# Reading a minibinder's interface with a winged helix protein

The binder covers a patch of helices and loops where exposed hydrophobic side chains lie beside a few charged ones. This surface belongs to a winged helix DNA-binding protein from an unclassified Caulobacter. All structures and binding outcomes here are computed predictions, not measurements.

Target sequence: MRHRNTVLESLELFREQNPNIWVSNMLAFLYVCENEGINVKELAQVCRFNEATASRSIRSLAEKDTPGALPPALGLIELVQNPQDGRGRLLRLTEKGRRLRDELDGIIRAGHTIVLPAA

Starting binder, 71 residues: ESLPEALRRGRERGEYQVADLVEMLRRLLRFVEEAGPEDREDAREAAAYVASLVARGRFDEAVTFYLDYVA

Folding the sequences together gives this model.
């Protein structure tokens, strides 16, 4: 049996969310996993995206009933209103997002290489 | 549209679909399986190199190497 390597299996996990998912959406999700509580401007900085790309990525990752959500609205990230902060909404994982993160961590812990060791 | 055309477009526009990167990697792994004995280690090294670039977020370099490799 052919083993599925960690890199390919991780990418397939994201493709299962949506067959047309962009790499920028995947990256935005991963950086929110490490930086919950940042806003979209801060996300753009850590991802090295311009703000428009970061905004579109988050809106595509948001829950469908979120104001400004964009298709496919995957429901992986939620925007939390902070009424005392003029920086706008803060980014957190949803329950669905946390489950996806946990699945990805499982793939990483298995640690299958792309190339089998030489015989 | 062919995979090479989709990858070139992604490189030009600075954005890729995950599905195109998956197919690129699948094709490299299939090439390793199909390589003759004299080519198999080189095919393995190419697949590992492209996959490592993808894992490190160096997508344009991965695509450029792949397109040259399959030309």
């Amino acid at each position: 049996m052919r083993h599925r390597n960690t890199v390919l299996e991780s990418l397939e996990l994201f493709r299962e969310q949506n067959p047309n998912i962009w790499v920028s959406n995947m990256l935005a999700f991963l950086y929110v996993c490490e930086n919950e509580g940042i806003n979209v401007k801060e996300l753009a900085q850590v991802c090295r995206f311009n703000e428009a790309t970061a905004s579109r990525s988050i809106r595509s990752l948001a829950e469908k009933d979120t104001p400004g959500a964009l298709p496919p609205a995957l429901g992986l990230i939620e925007l939390v209103q902070n009424p005392q902060d003029g920086r706008g909404r803060l980014l957190r994982l949803t329950e669905k997002g946390r489950r996806l993160r946990d699945e990805l961590d499982g793939i990483i812990r298995a640690g299958h290489t792309i190339v089998l060791p030489a015989a | 549209e062919s995979l090479p055309e989709a990858l070139r477009r992604g490189r030009e526009r600075g954005e890729y679909q995950v599905a195109d990167l998956v197919e690129m990697l699948r094709r490299l792994l299939r090439f390793v399986e199909e390589a003759g004995p004299e080519d198999r280690e080189d095919a393995r090294e190419a697949a590992a190199y492209v996959a490592s670039l993808v894992a490190r977020g160096r997508f344009d370099e991965a695509v450029t190497f792949y397109l040259d490799y399959v030309a």

At the start, a binder loop runs past target Trp22, and binder Tyr16 and Val18 form backbone hydrogen bonds with target Val23 and Ile21, respectively. The binder's second helix lies against target Leu8, Leu11, Glu12 and Arg15. Every substitution is in the binder, and each mutant is compared with the parent, the best design so far.

## 1. Glu15Ala

Does Glu15Ala improve or worsen binding?

Result: Neither; it is predicted to be neutral, and the parent stays. Alanine touches target Trp22 from this loop position, as glutamate does, suggesting that the long acidic side chain adds little.

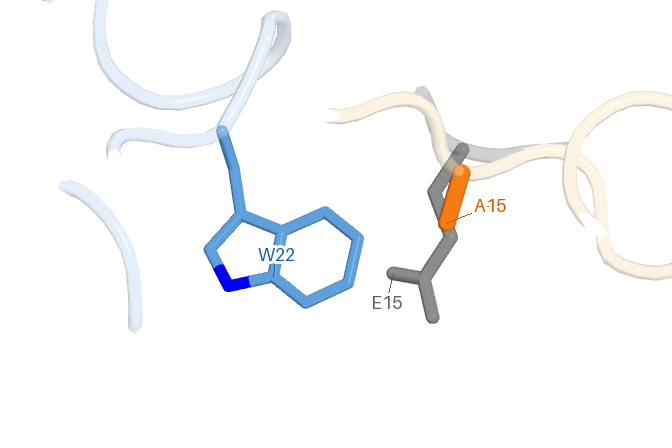
Glu15Ala beside target Trp22, with the old side chain gray, the new one orange and the target blue. These views use one predicted model apiece and draw its polar contacts as dashes; the text goes by what most predictions agree on, which may be fewer bonds.

## 2. Glu15Asp

Does Glu15Asp impair binding?

Result: No, predicted binding improves, and this mutant becomes the parent. Aspartate keeps the contact with target Trp22 and adds hydrogen bonds to the backbone and side chain of target Ser24. Being one carbon shorter probably places the carboxylate where it can accept them. Elsewhere, binder Arg13 now meets target Trp22, while some packing against target Leu8, Asn20 and Val23 is lost.

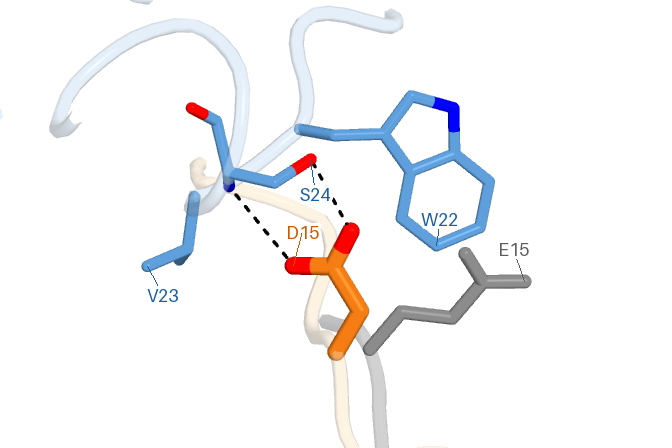
Glu15Asp with target Trp22, Val23 and Ser24.

## 3. Val18Lys

Does Val18Lys strengthen binding?

Result: No, predicted binding gets far weaker, so valine stays. In helix 2, it nestles among target Leu11, Ile21 and Val23 and makes a backbone hydrogen bond to that isoleucine. Lysine holds no steady contact and the binder sits differently, probably because this hydrophobic site cannot bury a long, charged side chain.

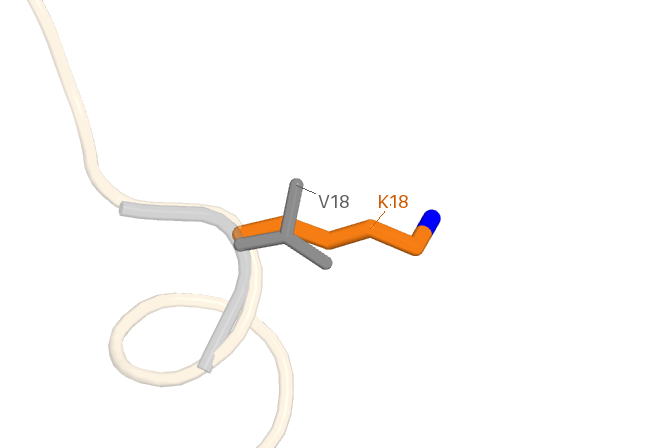
Val18Lys, with the parent laid onto the new pose.

## 4. Arg13Glu

How does Arg13Glu compare with the parent?

Result: It probably matches the parent in predicted binding and is not kept. Arginine in helix 1 rests on target Trp22, whereas glutamate has no lasting contact, so that interaction appears dispensable.

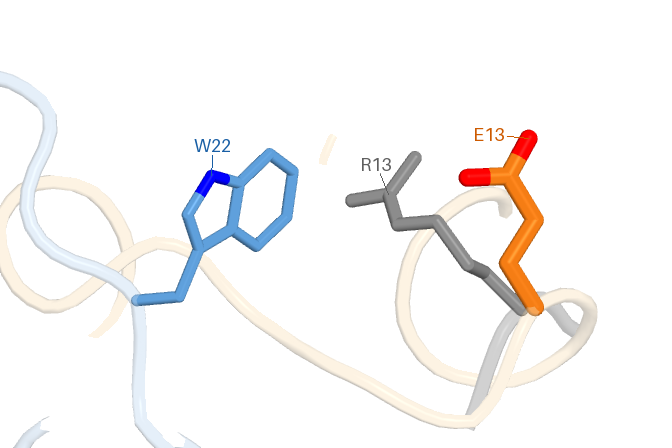
Arg13Glu with target Trp22.

## 5. Ala55Met

Will Ala55Met let the binder engage the target more strongly?

Result: No, about as strongly in the prediction, and the parent stands. Alanine in helix 3 only grazes target Val7. Methionine packs against it, and binder Gln17 regains target Asn20, without evident benefit.

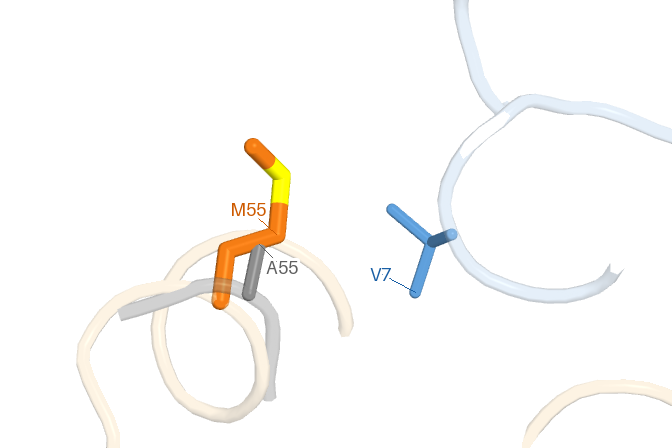
Ala55Met with target Val7.

## 6. Asp15Trp

Can you tell whether Asp15Trp improves or worsens binding?

Result: It greatly worsens predicted binding, so aspartate stays. Tryptophan still touches target Trp22 but loses the hydrogen bonds to target Ser24. That loss, perhaps compounded by the ring's bulk in the loop, seems to outweigh a restored contact between binder Arg26 and target Leu8.

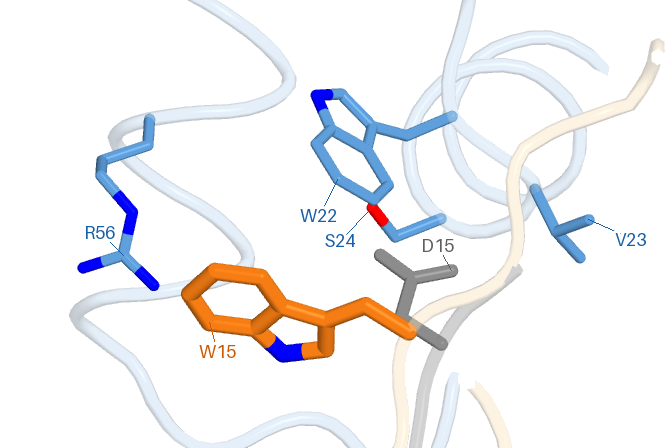
Asp15Trp with target Trp22, Val23, Ser24 and Arg56.

## 7. Leu21His+Phe59Tyr

Does Leu21His+Phe59Tyr impair binding?

Result: Yes, predicted binding is severely impaired, and the pair is dropped. In the parent, Leu21 in helix 2 and Phe59 in helix 4 both meet target Val23, and the phenylalanine also reaches target Leu27. The mutant cannot be placed reliably, so its contacts are unknown. Polar groups may suit this hydrophobic patch poorly, but either substitution could be responsible.

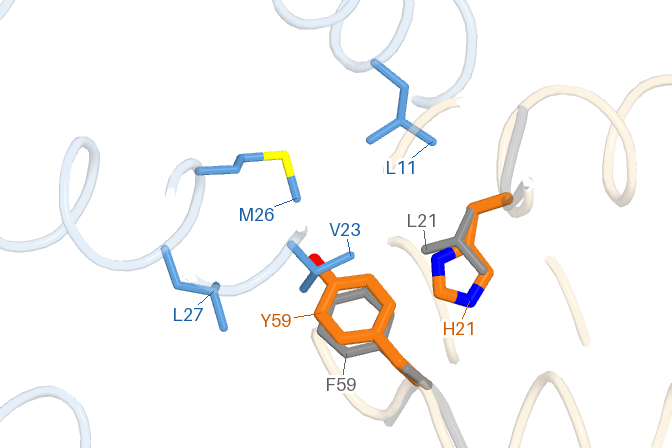
Leu21His+Phe59Tyr with target Leu11, Val23, Met26 and Leu27.

## 8. Glu33Phe+Arg44Gln

Does Glu33Phe+Arg44Gln strengthen binding?

Result: No, predicted binding stays about the same, and neither is kept. Position 33 in helix 2 makes no steady contact with either side chain. In helix 3, arginine lies against target Val115 and hydrogen-bonds to the backbone of target Leu116, while glutamine only brushes the valine. These contacts seem expendable, though binder Arg26 regaining target Leu8 could mask a cost.

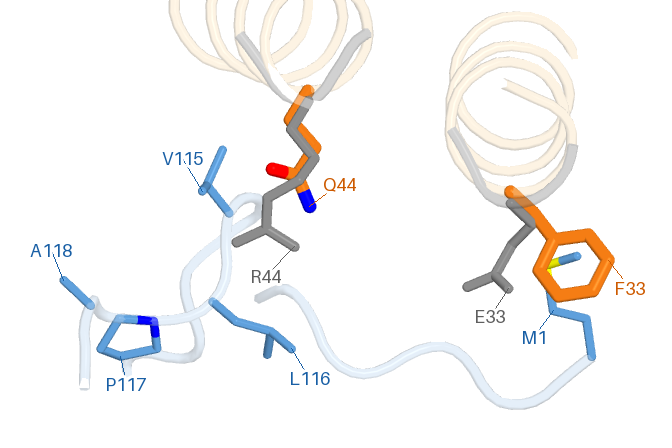
Glu33Phe+Arg44Gln with target Met1, Val115, Leu116, Pro117 and Ala118.

## 9. Arg26Glu+Ala51Thr

How does Arg26Glu+Ala51Thr fare against the parent?

Result: It is predicted to outperform the parent and takes its place. In helix 2, arginine forms a salt bridge with target Glu12 but sits near the like charge of target Arg15. Glutamate reverses this, pairing with target Arg15 while lying near target Glu12. In helix 3, threonine keeps alanine's contact with target Ile114 and adds target Val7.

Binder Ala55 also settles against target Val7, and binder Leu29 meets target Arg2, although binder Arg30 now lies near that positive charge. The gain could come from altered charges, fuller packing or both.

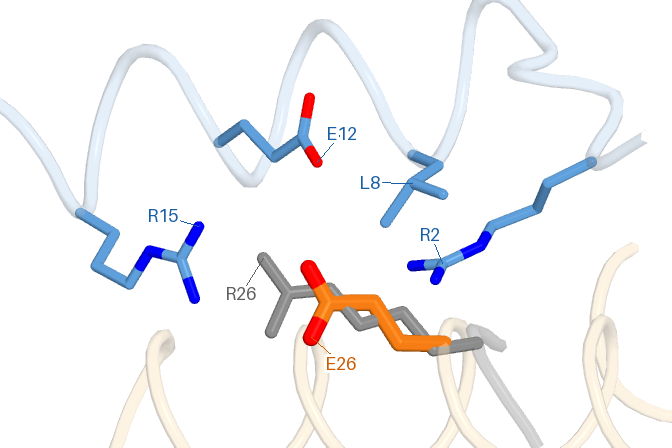
Arg26Glu with target Arg2, Leu8, Glu12 and Arg15.

## 10. Leu21Pro+Ala55Leu

Will Leu21Pro+Ala55Leu make the binder hold the target more strongly?

Result: No, it is expected to hold far less strongly, and the parent stays. The original residues touch target Val23 and Val7, respectively, but no dependable pose emerges for the mutant. Proline is the likelier cause, since it tends to disrupt helices and position 55 tolerated methionine, though neither substitution is tested alone.

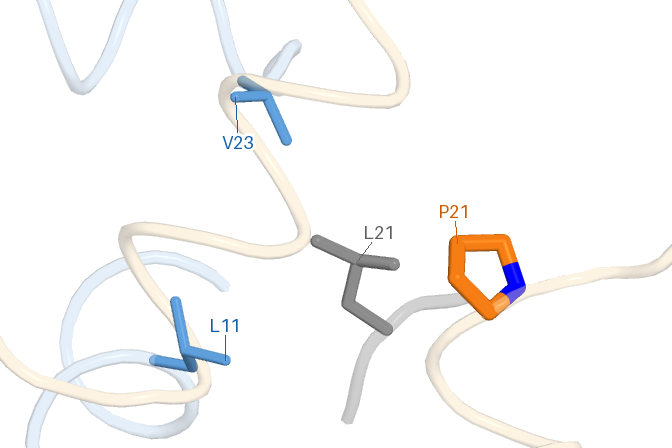
Leu21Pro laid onto the parent's pose, with target Leu11 and Val23.

## 11. Glu33Asp

Is binding better or worse with Glu33Asp?

Result: Neither; it looks neutral in the prediction and is not kept. Aspartate forms a salt bridge with target Arg2, where glutamate has no steady partner. A charge pair so near the target's chain end may be too exposed or mobile to help.

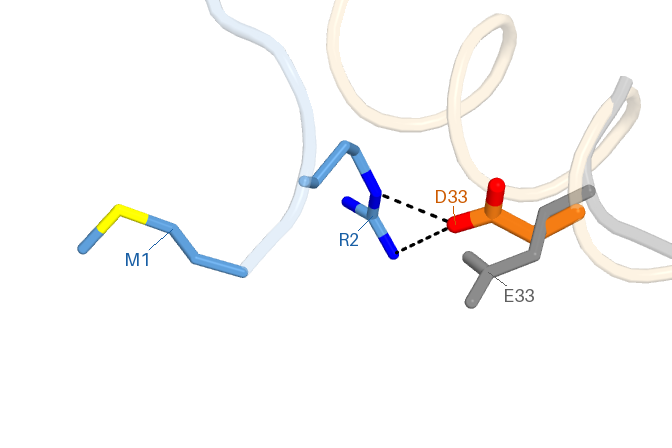
Glu33Asp with target Met1 and Arg2.

## 12. Asp15Leu+Glu26Tyr

Does Asp15Leu+Glu26Tyr impair binding?

Result: Yes, modelled binding falls sharply, and the parent stands. Leucine touches target Trp22 but gives up the hydrogen bonds to target Ser24, and binder Arg13 loses its contact with that tryptophan. Tyrosine trades the salt bridge with target Arg15 for packing against target Leu8 and Glu12, with a hydrogen bond to the latter. Given Asp15Trp, losing aspartate is a plausible cause, though tyrosine may contribute.

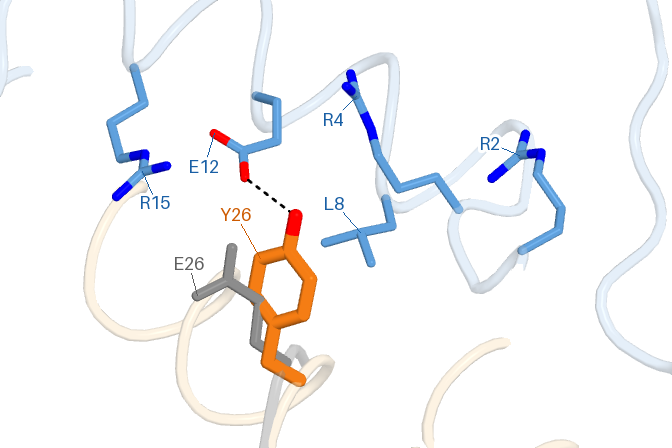
Glu26Tyr with target Leu8, Glu12 and Arg15.

## 13. Arg13Lys+Glu26Gly

Does Arg13Lys+Glu26Gly strengthen binding?

Result: No, computed binding is about the same, so the parent stays. Lysine preserves the contact with target Trp22. Glycine loses both the attraction to target Arg15 and the repulsion from target Glu12, which may roughly cancel. The earlier gain may therefore owe more to removing arginine or adding threonine than to glutamate itself.

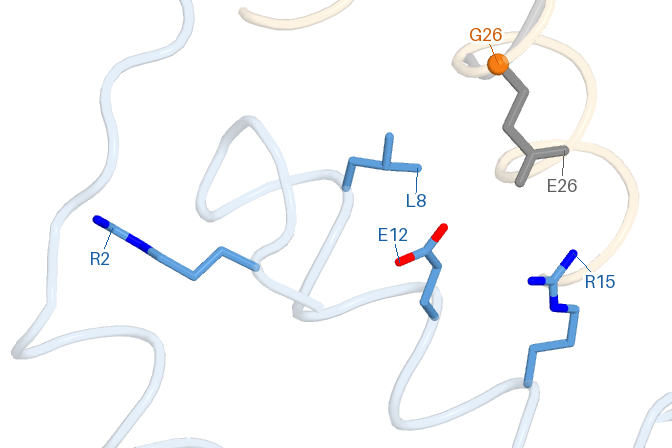
Glu26Gly with target Arg2, Leu8, Glu12 and Arg15.

## 14. Val54Ile+Phe59Trp

How does Val54Ile+Phe59Trp compare with the parent?

Result: It probably matches the parent's predicted binding and is not kept. In helix 3, valine skims target Val7 and Leu11, while isoleucine presses against the former. Tryptophan keeps target Val23 and adds target Leu27, but binder Leu21 loses target Val23. The added bulk seems to redistribute packing without improving it.

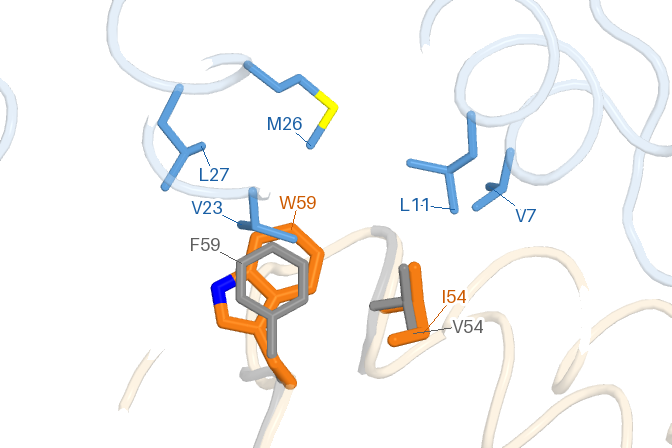
Val54Ile+Phe59Trp with target Val7, Leu11, Val23, Met26 and Leu27.

## 15. Glu33Ser

Will Glu33Ser let the binder engage more strongly?

Result: No, it is predicted to engage about as strongly, and the parent stays. Neither side chain has a steady target partner. Binder Leu29 loses its contact with target Arg2, and binder Arg30 no longer lies near that like charge, changes that may be minor or offsetting.

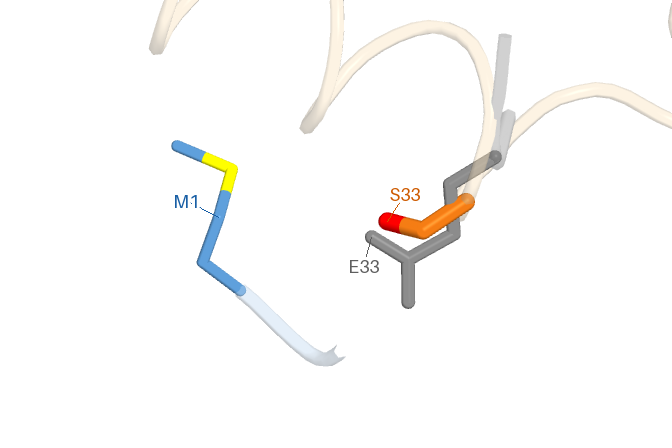
Glu33Ser with target Met1.

## 16. Ala48Leu

Does Ala48Leu improve or worsen binding?

Result: Neither; the modelled effect is neutral, so alanine stays. From helix 3 it just reaches target Ile114 and Val115. Leucine packs against the isoleucine, and binder Val22 gains target Leu8. The contacts do not explain why this brings no benefit.

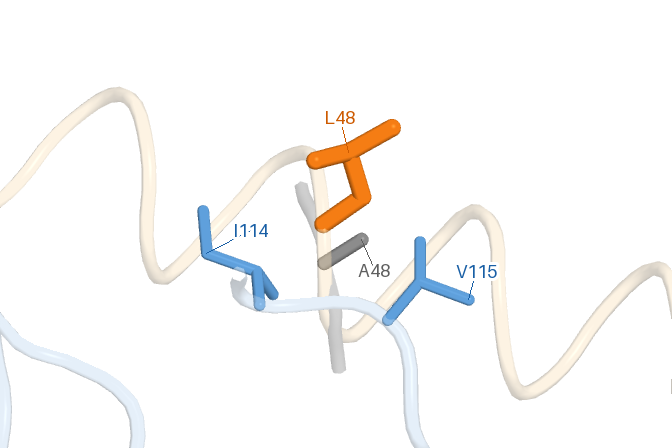
Ala48Leu with target Ile114 and Val115.

## 17. Gln17Thr+Leu29Tyr

Does Gln17Thr+Leu29Tyr impair binding?

Result: No, predicted binding is left intact, but without a gain the parent stands. Threonine maintains the loop's contact with target Trp22. In helix 2, tyrosine exchanges leucine's contact with target Arg2 for target His3 and Leu8, plus a hydrogen bond to target Asn5. This edge apparently accepts different arrangements.

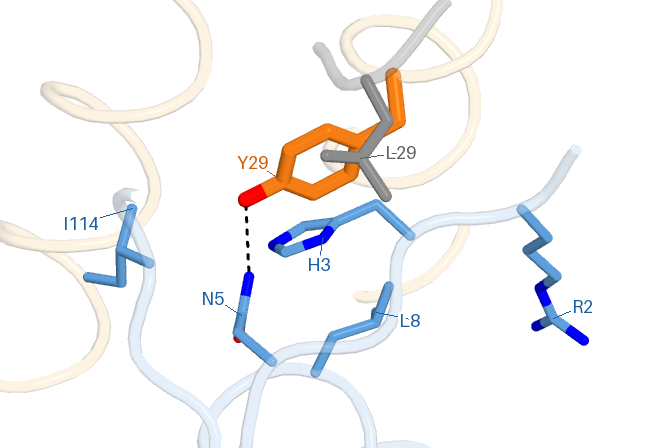
Leu29Tyr with target Arg2, His3, Asn5, Leu8 and Ile114.

## What this target wants from a binder

The best design is mutant 9, which carries Glu15Asp+Arg26Glu+Ala51Thr. It has a confidently modelled interface and is predicted to bind far better than the start.

Final sequence: ESLPEALRRGRERGDYQVADLVEMLERLLRFVEEAGPEDREDAREAAAYVTSLVARGRFDEAVTFYLDYVA

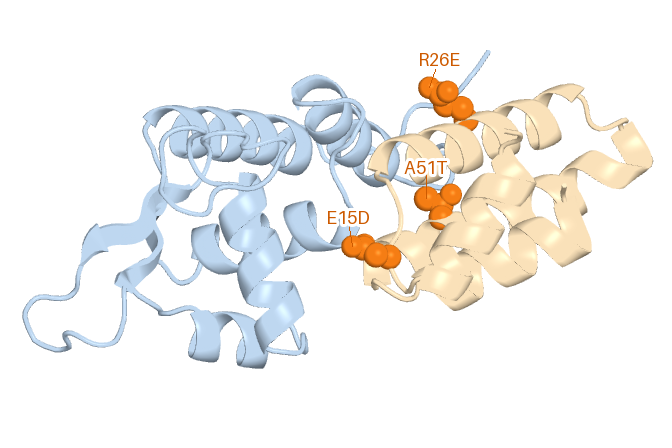
The final complex, with the target pale blue, the binder pale orange and the side chains that differ from the start as orange spheres.

The predictions favor aspartate at binder position 15, hydrogen-bonded to target Ser24, and a compact hydrophobic residue at 18, among target Leu11, Ile21 and Val23. Backbone hydrogen bonds from binder positions 16 and 18 accompany this arrangement. Nearby, they favor leucine at binder position 21 and phenylalanine or tryptophan at 59, around target Val23, though that evidence comes from paired substitutions.

Glutamate at binder position 26 and threonine at 51 are favored together, although the glutamate's salt bridge appears optional. Binder positions 13, 17, 29, 33 and 44 tolerate the changes tried, and extra bulk at 48, 54 or 55 brings no predicted gain. The predictions argue against a buried charge at 18, large hydrophobic residues at 15 and, less certainly, histidine or proline at 21.